# Editing a nanobody against a DUF465 protein

The nanobody covers a helical surface on a DUF465 domain-containing protein from Pseudomonadota. Glutamates line one part of this surface, arginines another, and leucines and methionines lie among them.

Target sequence: MFADKEELIRQELYELQMEHQALDAMIHRMAGEATVDQLQIRRLKKTKLRLKDRIEHLRSELIPDLDA

Starting nanobody: DVQLQASGGGSVQAGGSLRLSCVASQNTKEEELMGWYRQVPGSQRERVALIEPQVPVVAGSVEGRFTISRDNAKNSIYLQMNNLKPEDSAVYYCRANGGVSYWGQGTQVTVSS

Modelled complex:
């Protein structure tokens, strides 16, 4: 079954949102621990930001121009 | 261009163990988020475990039973599945997300009671 471009974007958005939520939860858990690896937290935050940027980009491809 | 090859699926009895492997055909960048998803027909894919780059994030439903690991020298991730239950039966997919998303073709895991 073939999916159109909009459907593929929505599927990717779903996966990216789940990954963003998982990383966010892990970052919060790590930040609350008595011994924390700050380098690992910084890398997770960088990845979380990249996912957020990708999510916002894909959302903009689905939303028509507001002036329309 | 990255291709992901998942293997290690099969049939086991409840309580058994399996180890899934996922090998990338070309270099995986160290900052790539990788992981395992599973899908039962008619449902959305469910996140099972992620790793970034060496920090595992395991779904609550399999915590304590499944362990994800990563070997950058072999361009591979692994999923050690212990104490398997019938509800773990699904097609397991490997995923890599480093700015572009890649999915493997999947490997079937069947757990009989």
């Amino acid at each position: 079954m073939f999916a159109d471009k909009e459907e593929l974007i929505r599927q990717e958005l779903y996966e990216l949102q789940m990954e963003h939520q998982a990383l966010d939860a892990m970052i919060h858990r790590m930040a609350g621990e008595a011994t924390v690896d700050q380098l690992q937290i910084r890398r997770l935050k960088k990845t979380k930001l990249r996912l957020k940027d990708r999510i916002e980009h894909l959302r903009s491809e689905l939303i028509p121009d507001l002036d329309a | 261009d990255v291709q992901l090859q998942a293997s290690g699926g099969g049939s086991v009895q409840a309580g058994g163990s399996l180890r899934l492997s996922c090998v990338a055909s070309q270099n995986t960048k160290e900052e790539e988020l990788m992981g395992w998803y599973r899908q039962v027909p008619g449902s959305q894919r469910e996140r099972v475990a992620l790793i970034e780059p060496q920090v595992p994030v395991v779904a609550g439903s399999v915590e304590g039973r499944f362990t994800i690991s990563r070997d950058n020298a072999k361009n591979s991730i692994y999923l050690q599945m212990n104490n398997l239950k019938p509800e773990d039966s699904a097609v397991y997919y490997c995923r890599a997300n480093g700015g572009v998303s890649y999915w493997g073709q999947g490997t079937q895991v069947t757990v009989s009671s």

Numbering runs sequentially along each chain and follows no antibody scheme. All structures and outcomes here are computed, not measured. Each variant is compared with the parent, the best design so far. Target residues are labelled as such, and all others belong to the binder.

## 1. E52->V and G99->T

In CDR2, E52 rests against target L44 and hydrogen-bonds to target T47. In CDR3, the backbone of G99 bonds to target R54.

Predicted affinity is higher, and this variant becomes the parent. V52 touches target L23, L44 and T47, while T99 keeps the backbone bond. Valine plausibly suits these leucines better than a charged group does, though neither edit is tested alone.

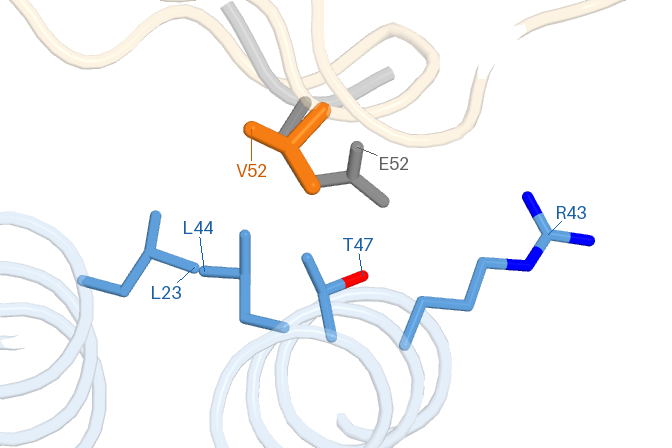
E52->V beside target L23, R43, L44 and T47, with the old side chain gray, the new one orange and target residues blue. The close-ups each come from a single predicted structure, whose polar contacts are dashed; the discussion ignores those that don't recur across predictions.

## 2. L50->N, V57->F and R95->Y

L50 in CDR2 lies against target E19, with which R95 in CDR3 forms a salt bridge. V57 in CDR2 covers target A22 and M26.

Predicted binding is much weaker, and the parent stays. No reliable complex emerges, so the contacts cannot tell us which edit is responsible.

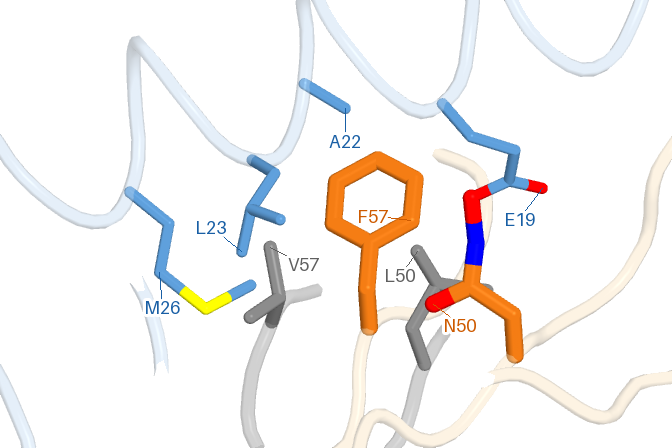
V57->F and L50->N near target E19, A22, L23 and M26.

## 3. V55->A and S101->R

V55 in CDR2 nestles against target Q40 and L44, and S101 in CDR3 hydrogen-bonds to target E12.

The calculation strongly disfavors the pair and cannot place the binder with confidence. Alanine may cover too little nonpolar surface, or arginine may be too long for the serine's spot.

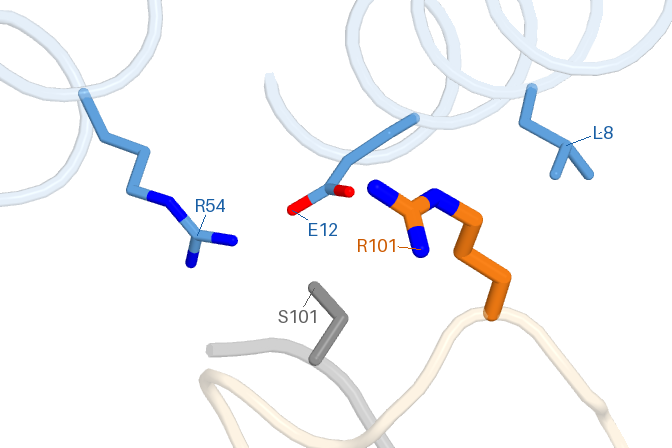
S101->R, overlaid on the parent's pose, with target L8, E12 and R54.

## 4. E32->D and N97->R

E32 in CDR1 makes a salt bridge with target R50. N97 in CDR3 hydrogen-bonds to target E19 and R54.

The edits are expected to reduce affinity and are dropped. D32 has no lasting contact, while R97 touches target L16 and pairs with target E12 and E19. New salt bridges are evidently not enough, perhaps because asparagine can bond to both an acid and a base, whereas arginine complements only the acid.

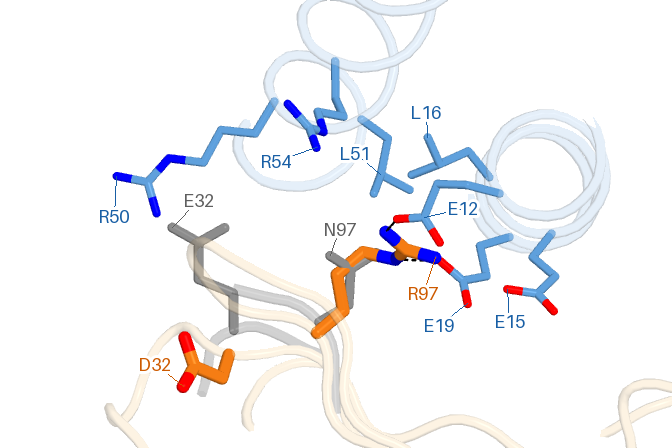
N97->R and E32->D among target E12, E19, R50 and R54.

## 5. L33->I, L50->Y and N97->Y

L33 in CDR1 and L50 both lean on target E19, and N97 links target E19 and R54.

This set is predicted to weaken binding sharply, leaving no dependable pose. Two tyrosines might crowd the area around target E19, but that is conjecture.

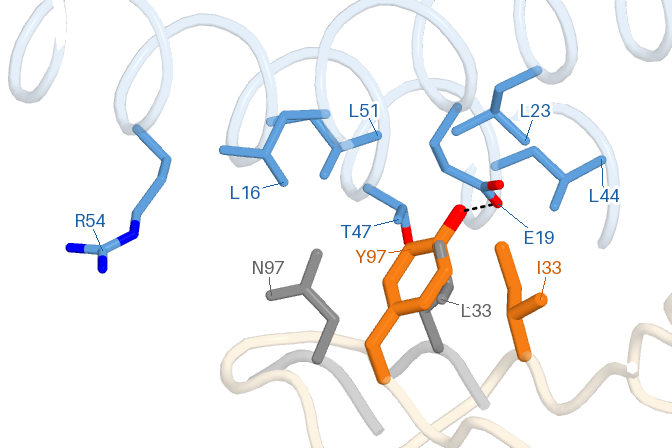
N97->Y and L33->I near target L16, E19, L51 and R54.

## 6. V55->T, P56->F and G98->P

V55 meets target Q40 and L44. Its neighbor P56 only grazes target M26, as G98 in CDR3 does target R54.

Predicted affinity is far lower, and the binding geometry is uncertain. Removing one proline and adding another could reshape both loops, while threonine brings a hydroxyl to a nonpolar contact.

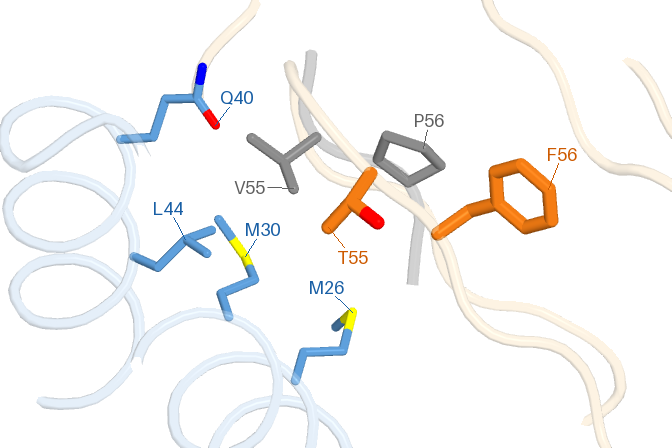
V55->T and P56->F beside target M26, M30, Q40 and L44.

## 7. E32->D, P53->D and V57->N

E32 pairs with target R50, P53 in CDR2 rests on target R43, and V57 touches target A22 and M26.

The calculation favors this variant, which becomes the parent. D53 forms a salt bridge with target R43, touches target L44 and bonds through its backbone to target Q40. N57 keeps the valine's partners, D32 only brushes target R50, and V55 now reaches target M30. The new charge pair is a plausible contributor, although the three edits cannot be separated.

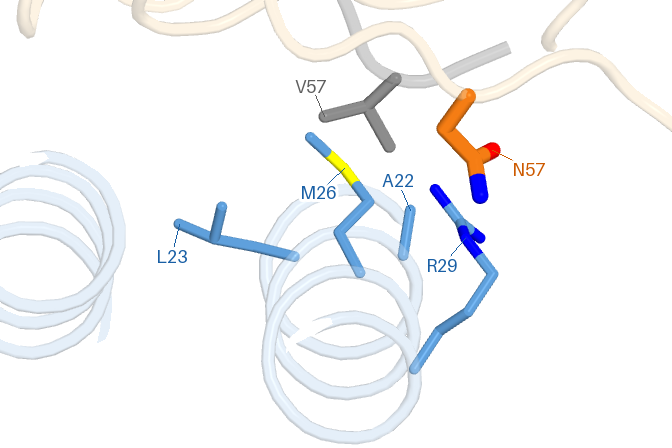
V57->N with target A22, L23, M26 and R29.

## 8. D53->P, V55->Y and R95->S

D53 and R95 form salt bridges with target R43 and E19, respectively. V55 sits among target M26, M30, Q40 and L44.

Predicted binding is far weaker, with no trustworthy pose, so the parent remains. Both charge pairs are removed, and tyrosine may be too large for the valine's niche.

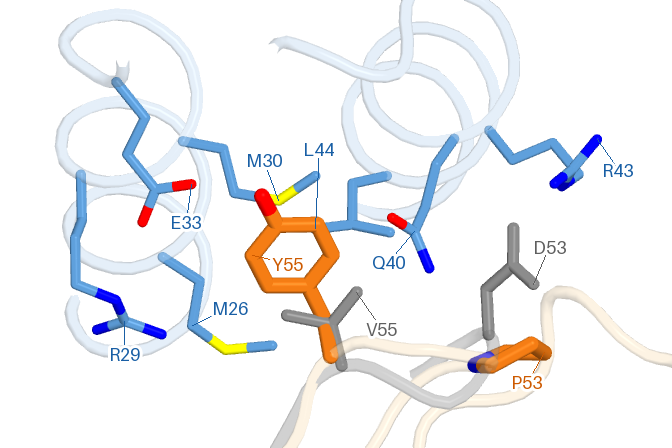
V55->Y and D53->P, overlaid on the parent's pose, near target M26, M30, Q40, R43 and L44.

## 9. L50->G and N57->S

L50 touches target E19, and N57 lies over target A22 and M26.

Predicted affinity is lower. G50 loses touch with the target, and S57 retains only target M26. Shrinking both side chains probably leaves this stretch of helix poorly covered.

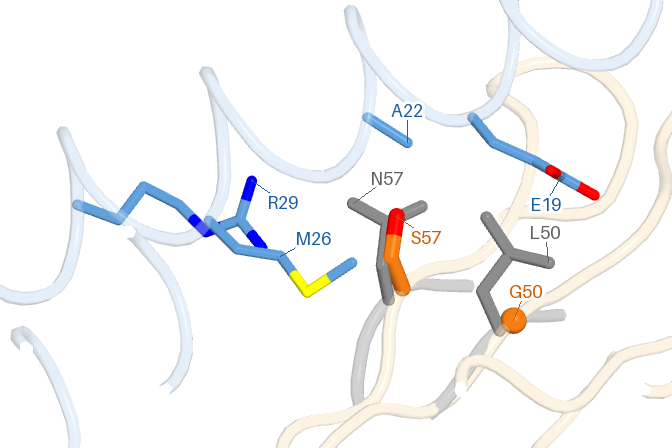
N57->S and L50->G near target E19, A22 and M26.

## 10. L50->R, N97->Q and G98->W

L50 and N97 both contact target E19, the latter by a hydrogen bond. The backbones of N97 and G98 bond to target R50.

These edits are expected to reduce affinity greatly. R50 of the binder gains a salt bridge to target E19, but Q97 trades its hydrogen bonds for contact with target L16, and W98 only skims target R50. Framework residue Y37 also loses its bond to target E19. The added charge pair apparently cannot make up for the disrupted network.

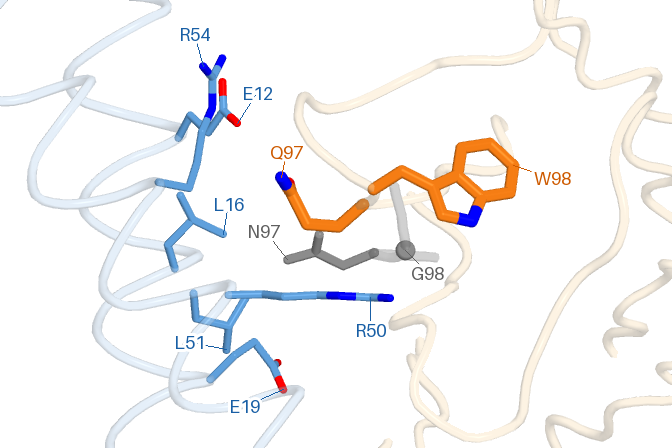
N97->Q and G98->W with target L16, E19, R50 and R54.

## 11. L33->I and D53->S

L33 touches target E19. D53 contacts target Q40, R43 and L44.

Predicted affinity is essentially unchanged, and the parent is kept. I33 extends to target L23, T47 and L51, while S53 retains only the backbone bond to target Q40. Either the salt bridge to target R43 matters little, or the extra nonpolar contact offsets its loss.

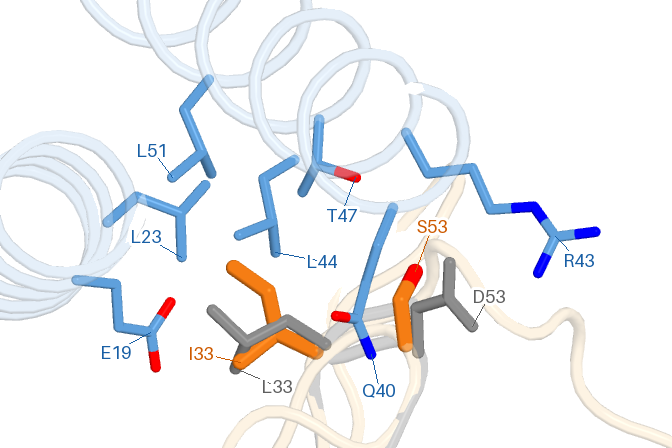
D53->S and L33->I among target E19, L23, Q40, R43 and L51.

## 12. L50->F, V52->I and D53->K

L50 adjoins target E19, V52 fits among target L23, M26, L44 and T47, and D53 pairs with target R43.

The variant is heavily disfavored by the calculation. F50 touches target A22, I52 keeps most of the valine's partners, and K53 makes no persistent contact. Repulsion between the lysine and target R43 is a reasonable suspect.

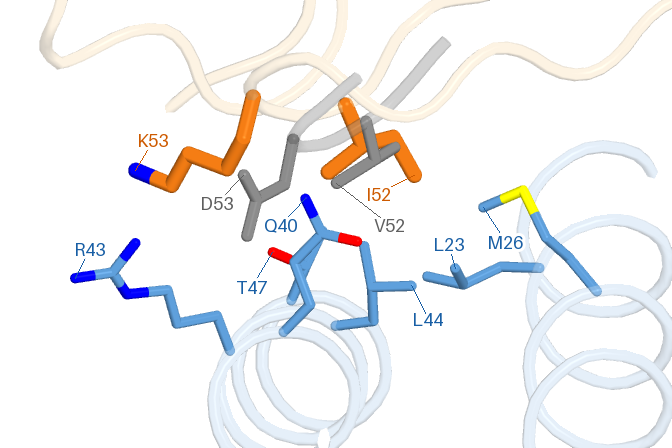
V52->I and D53->K near target L23, R43, L44 and T47.

## 13. E31->V, L50->F and N57->V

The backbone of E31 in CDR1 bonds to target T47. L50 touches target E19, and N57 meets target A22 and M26.

This combination is predicted to strengthen binding and becomes the parent. F50 spreads across target E19, A22 and L23, and the restored V57 covers target A22 and M26. V31 has no stable contact, but D32 now forms a salt bridge with target R50. Broader nonpolar coverage may explain the gain. Since F50 also appears in variant 12, the loss there probably involves I52 or K53.

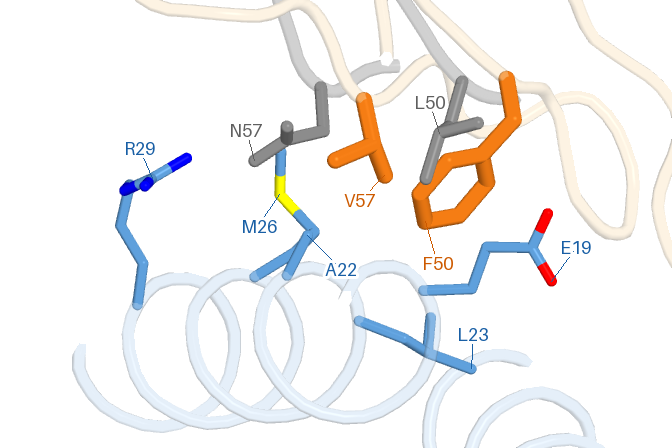
L50->F and N57->V against target E19, A22, L23 and M26.

## 14. G98->A and S101->K

G98 lightly touches target R50 and R54, while S101 hydrogen-bonds to target E12 and R54.

Predicted binding is weaker. A98 only grazes target R54, K101 just reaches target L8, and N97 loses its bond to target E19. A short hydroxyl side chain seems better suited than lysine to sitting between opposite charges.

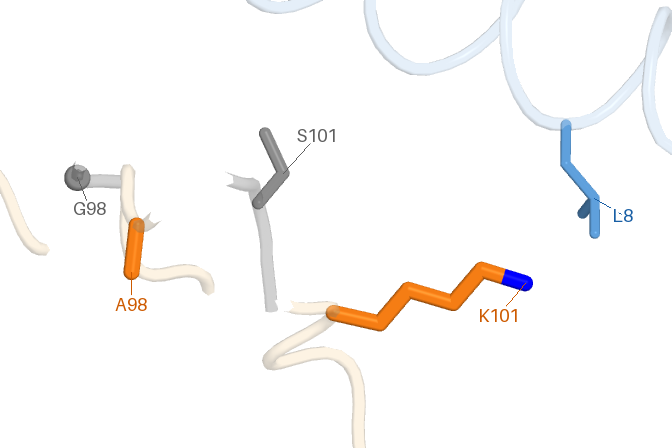
S101->K and G98->A, with the parent overlaid on the variant's pose, and target L8.

## 15. L33->Q and R95->Q

L33 rests on target E19, and R95 forms salt bridges with target E12 and E19.

Predicted affinity holds about level, so the parent stands. Q33 hydrogen-bonds to target E19, which Q95 hardly contacts. The new bond may compensate, or the arginine's salt bridges may be worth less than they appear.

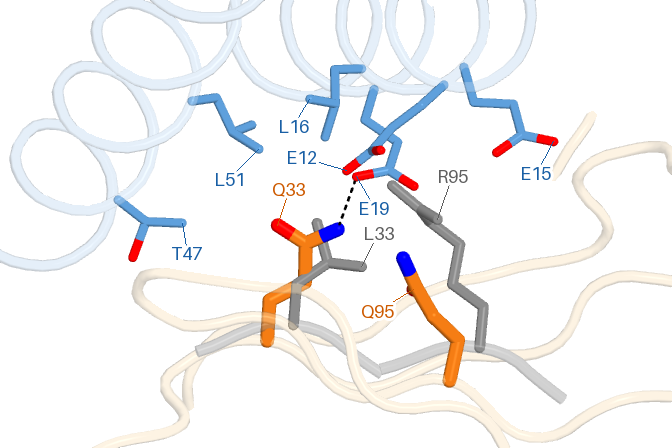
R95->Q and L33->Q near target E12, E15 and E19.

## 16. L33->Q, N97->K and S101->I

L33 touches target E19. N97 links target E19 to target R54, and S101 links target E12 to that same arginine.

Predicted affinity is much lower. Q33 again bonds to target E19, but K97 merely lies against target L16 and L51, and I101 against target E12. As Q33 is tolerated in variant 15, the lost hydrogen bonds at 97 and 101 are the likelier cause.

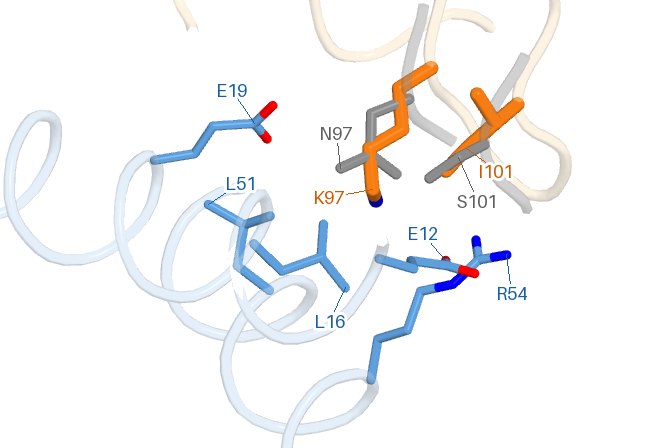
N97->K and S101->I with target E12, L16, E19, L51 and R54.

## 17. P56->G, R95->K and S101->P

P56 brushes target M26, R95 pairs with target E12 and E19, and S101 bonds to target E12 and R54.

The calculation disfavors these edits, and the parent is retained. G56 remains marginal, K95 pairs with target E15 and E19, and P101 touches target E12 without hydrogen bonding. The missing hydroxyl may again matter, as may altered loop flexibility.

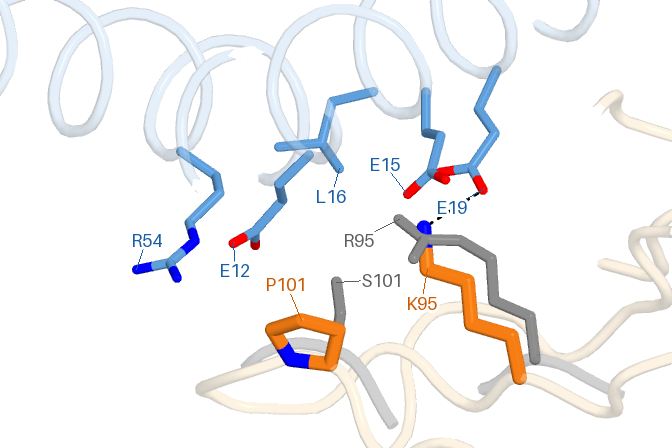
R95->K and S101->P near target E12, E15, E19 and R54.

## What this target wants

Variant 13 is the best design overall, with a confidently modelled interface and much stronger predicted binding than the start. It carries E31->V, E32->D, L50->F, E52->V, P53->D and G99->T.

Final nanobody: DVQLQASGGGSVQAGGSLRLSCVASQNTKEVDLMGWYRQVPGSQRERVAFIVDQVPVVAGSVEGRFTISRDNAKNSIYLQMNNLKPEDSAVYYCRANGTVSYWGQGTQVTVSS

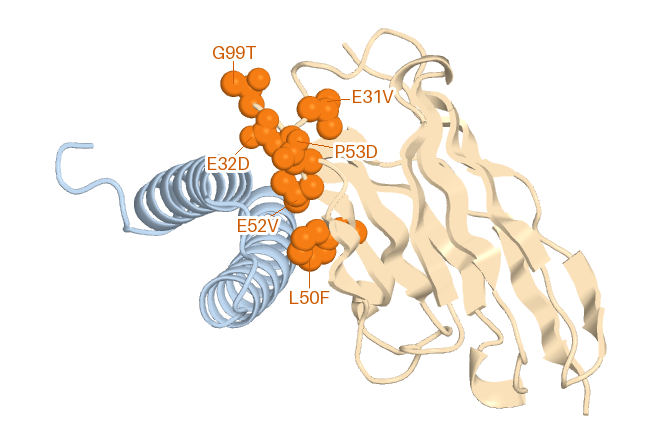
The final complex, with the target pale blue, the binder pale orange and side chains that differ from the start as orange spheres.

The predictions favor a largely nonpolar CDR2, with F50 over target E19, A22 and L23, and valines at 52, 55 and 57 covering target A22, M26, M30, L44 and T47. Asparagine also serves at 57, but every variant that replaces V55 fares far worse. Acidic residues at 32 and 53 complement target R50 and R43, although serine is tolerated at 53 alongside I33.

Around target E12, E19 and R54, the predictions favor short polar side chains at 97 and 101, supported by framework Y37 and by R95, which can give way to glutamine alongside Q33. They argue against replacing N97, G98 or S101, stripping the side chain from 50, or placing a positive charge at 53. Because edits always come in groups, these preferences are inferences from recurring patterns and single comparisons, and no one edit is proven responsible.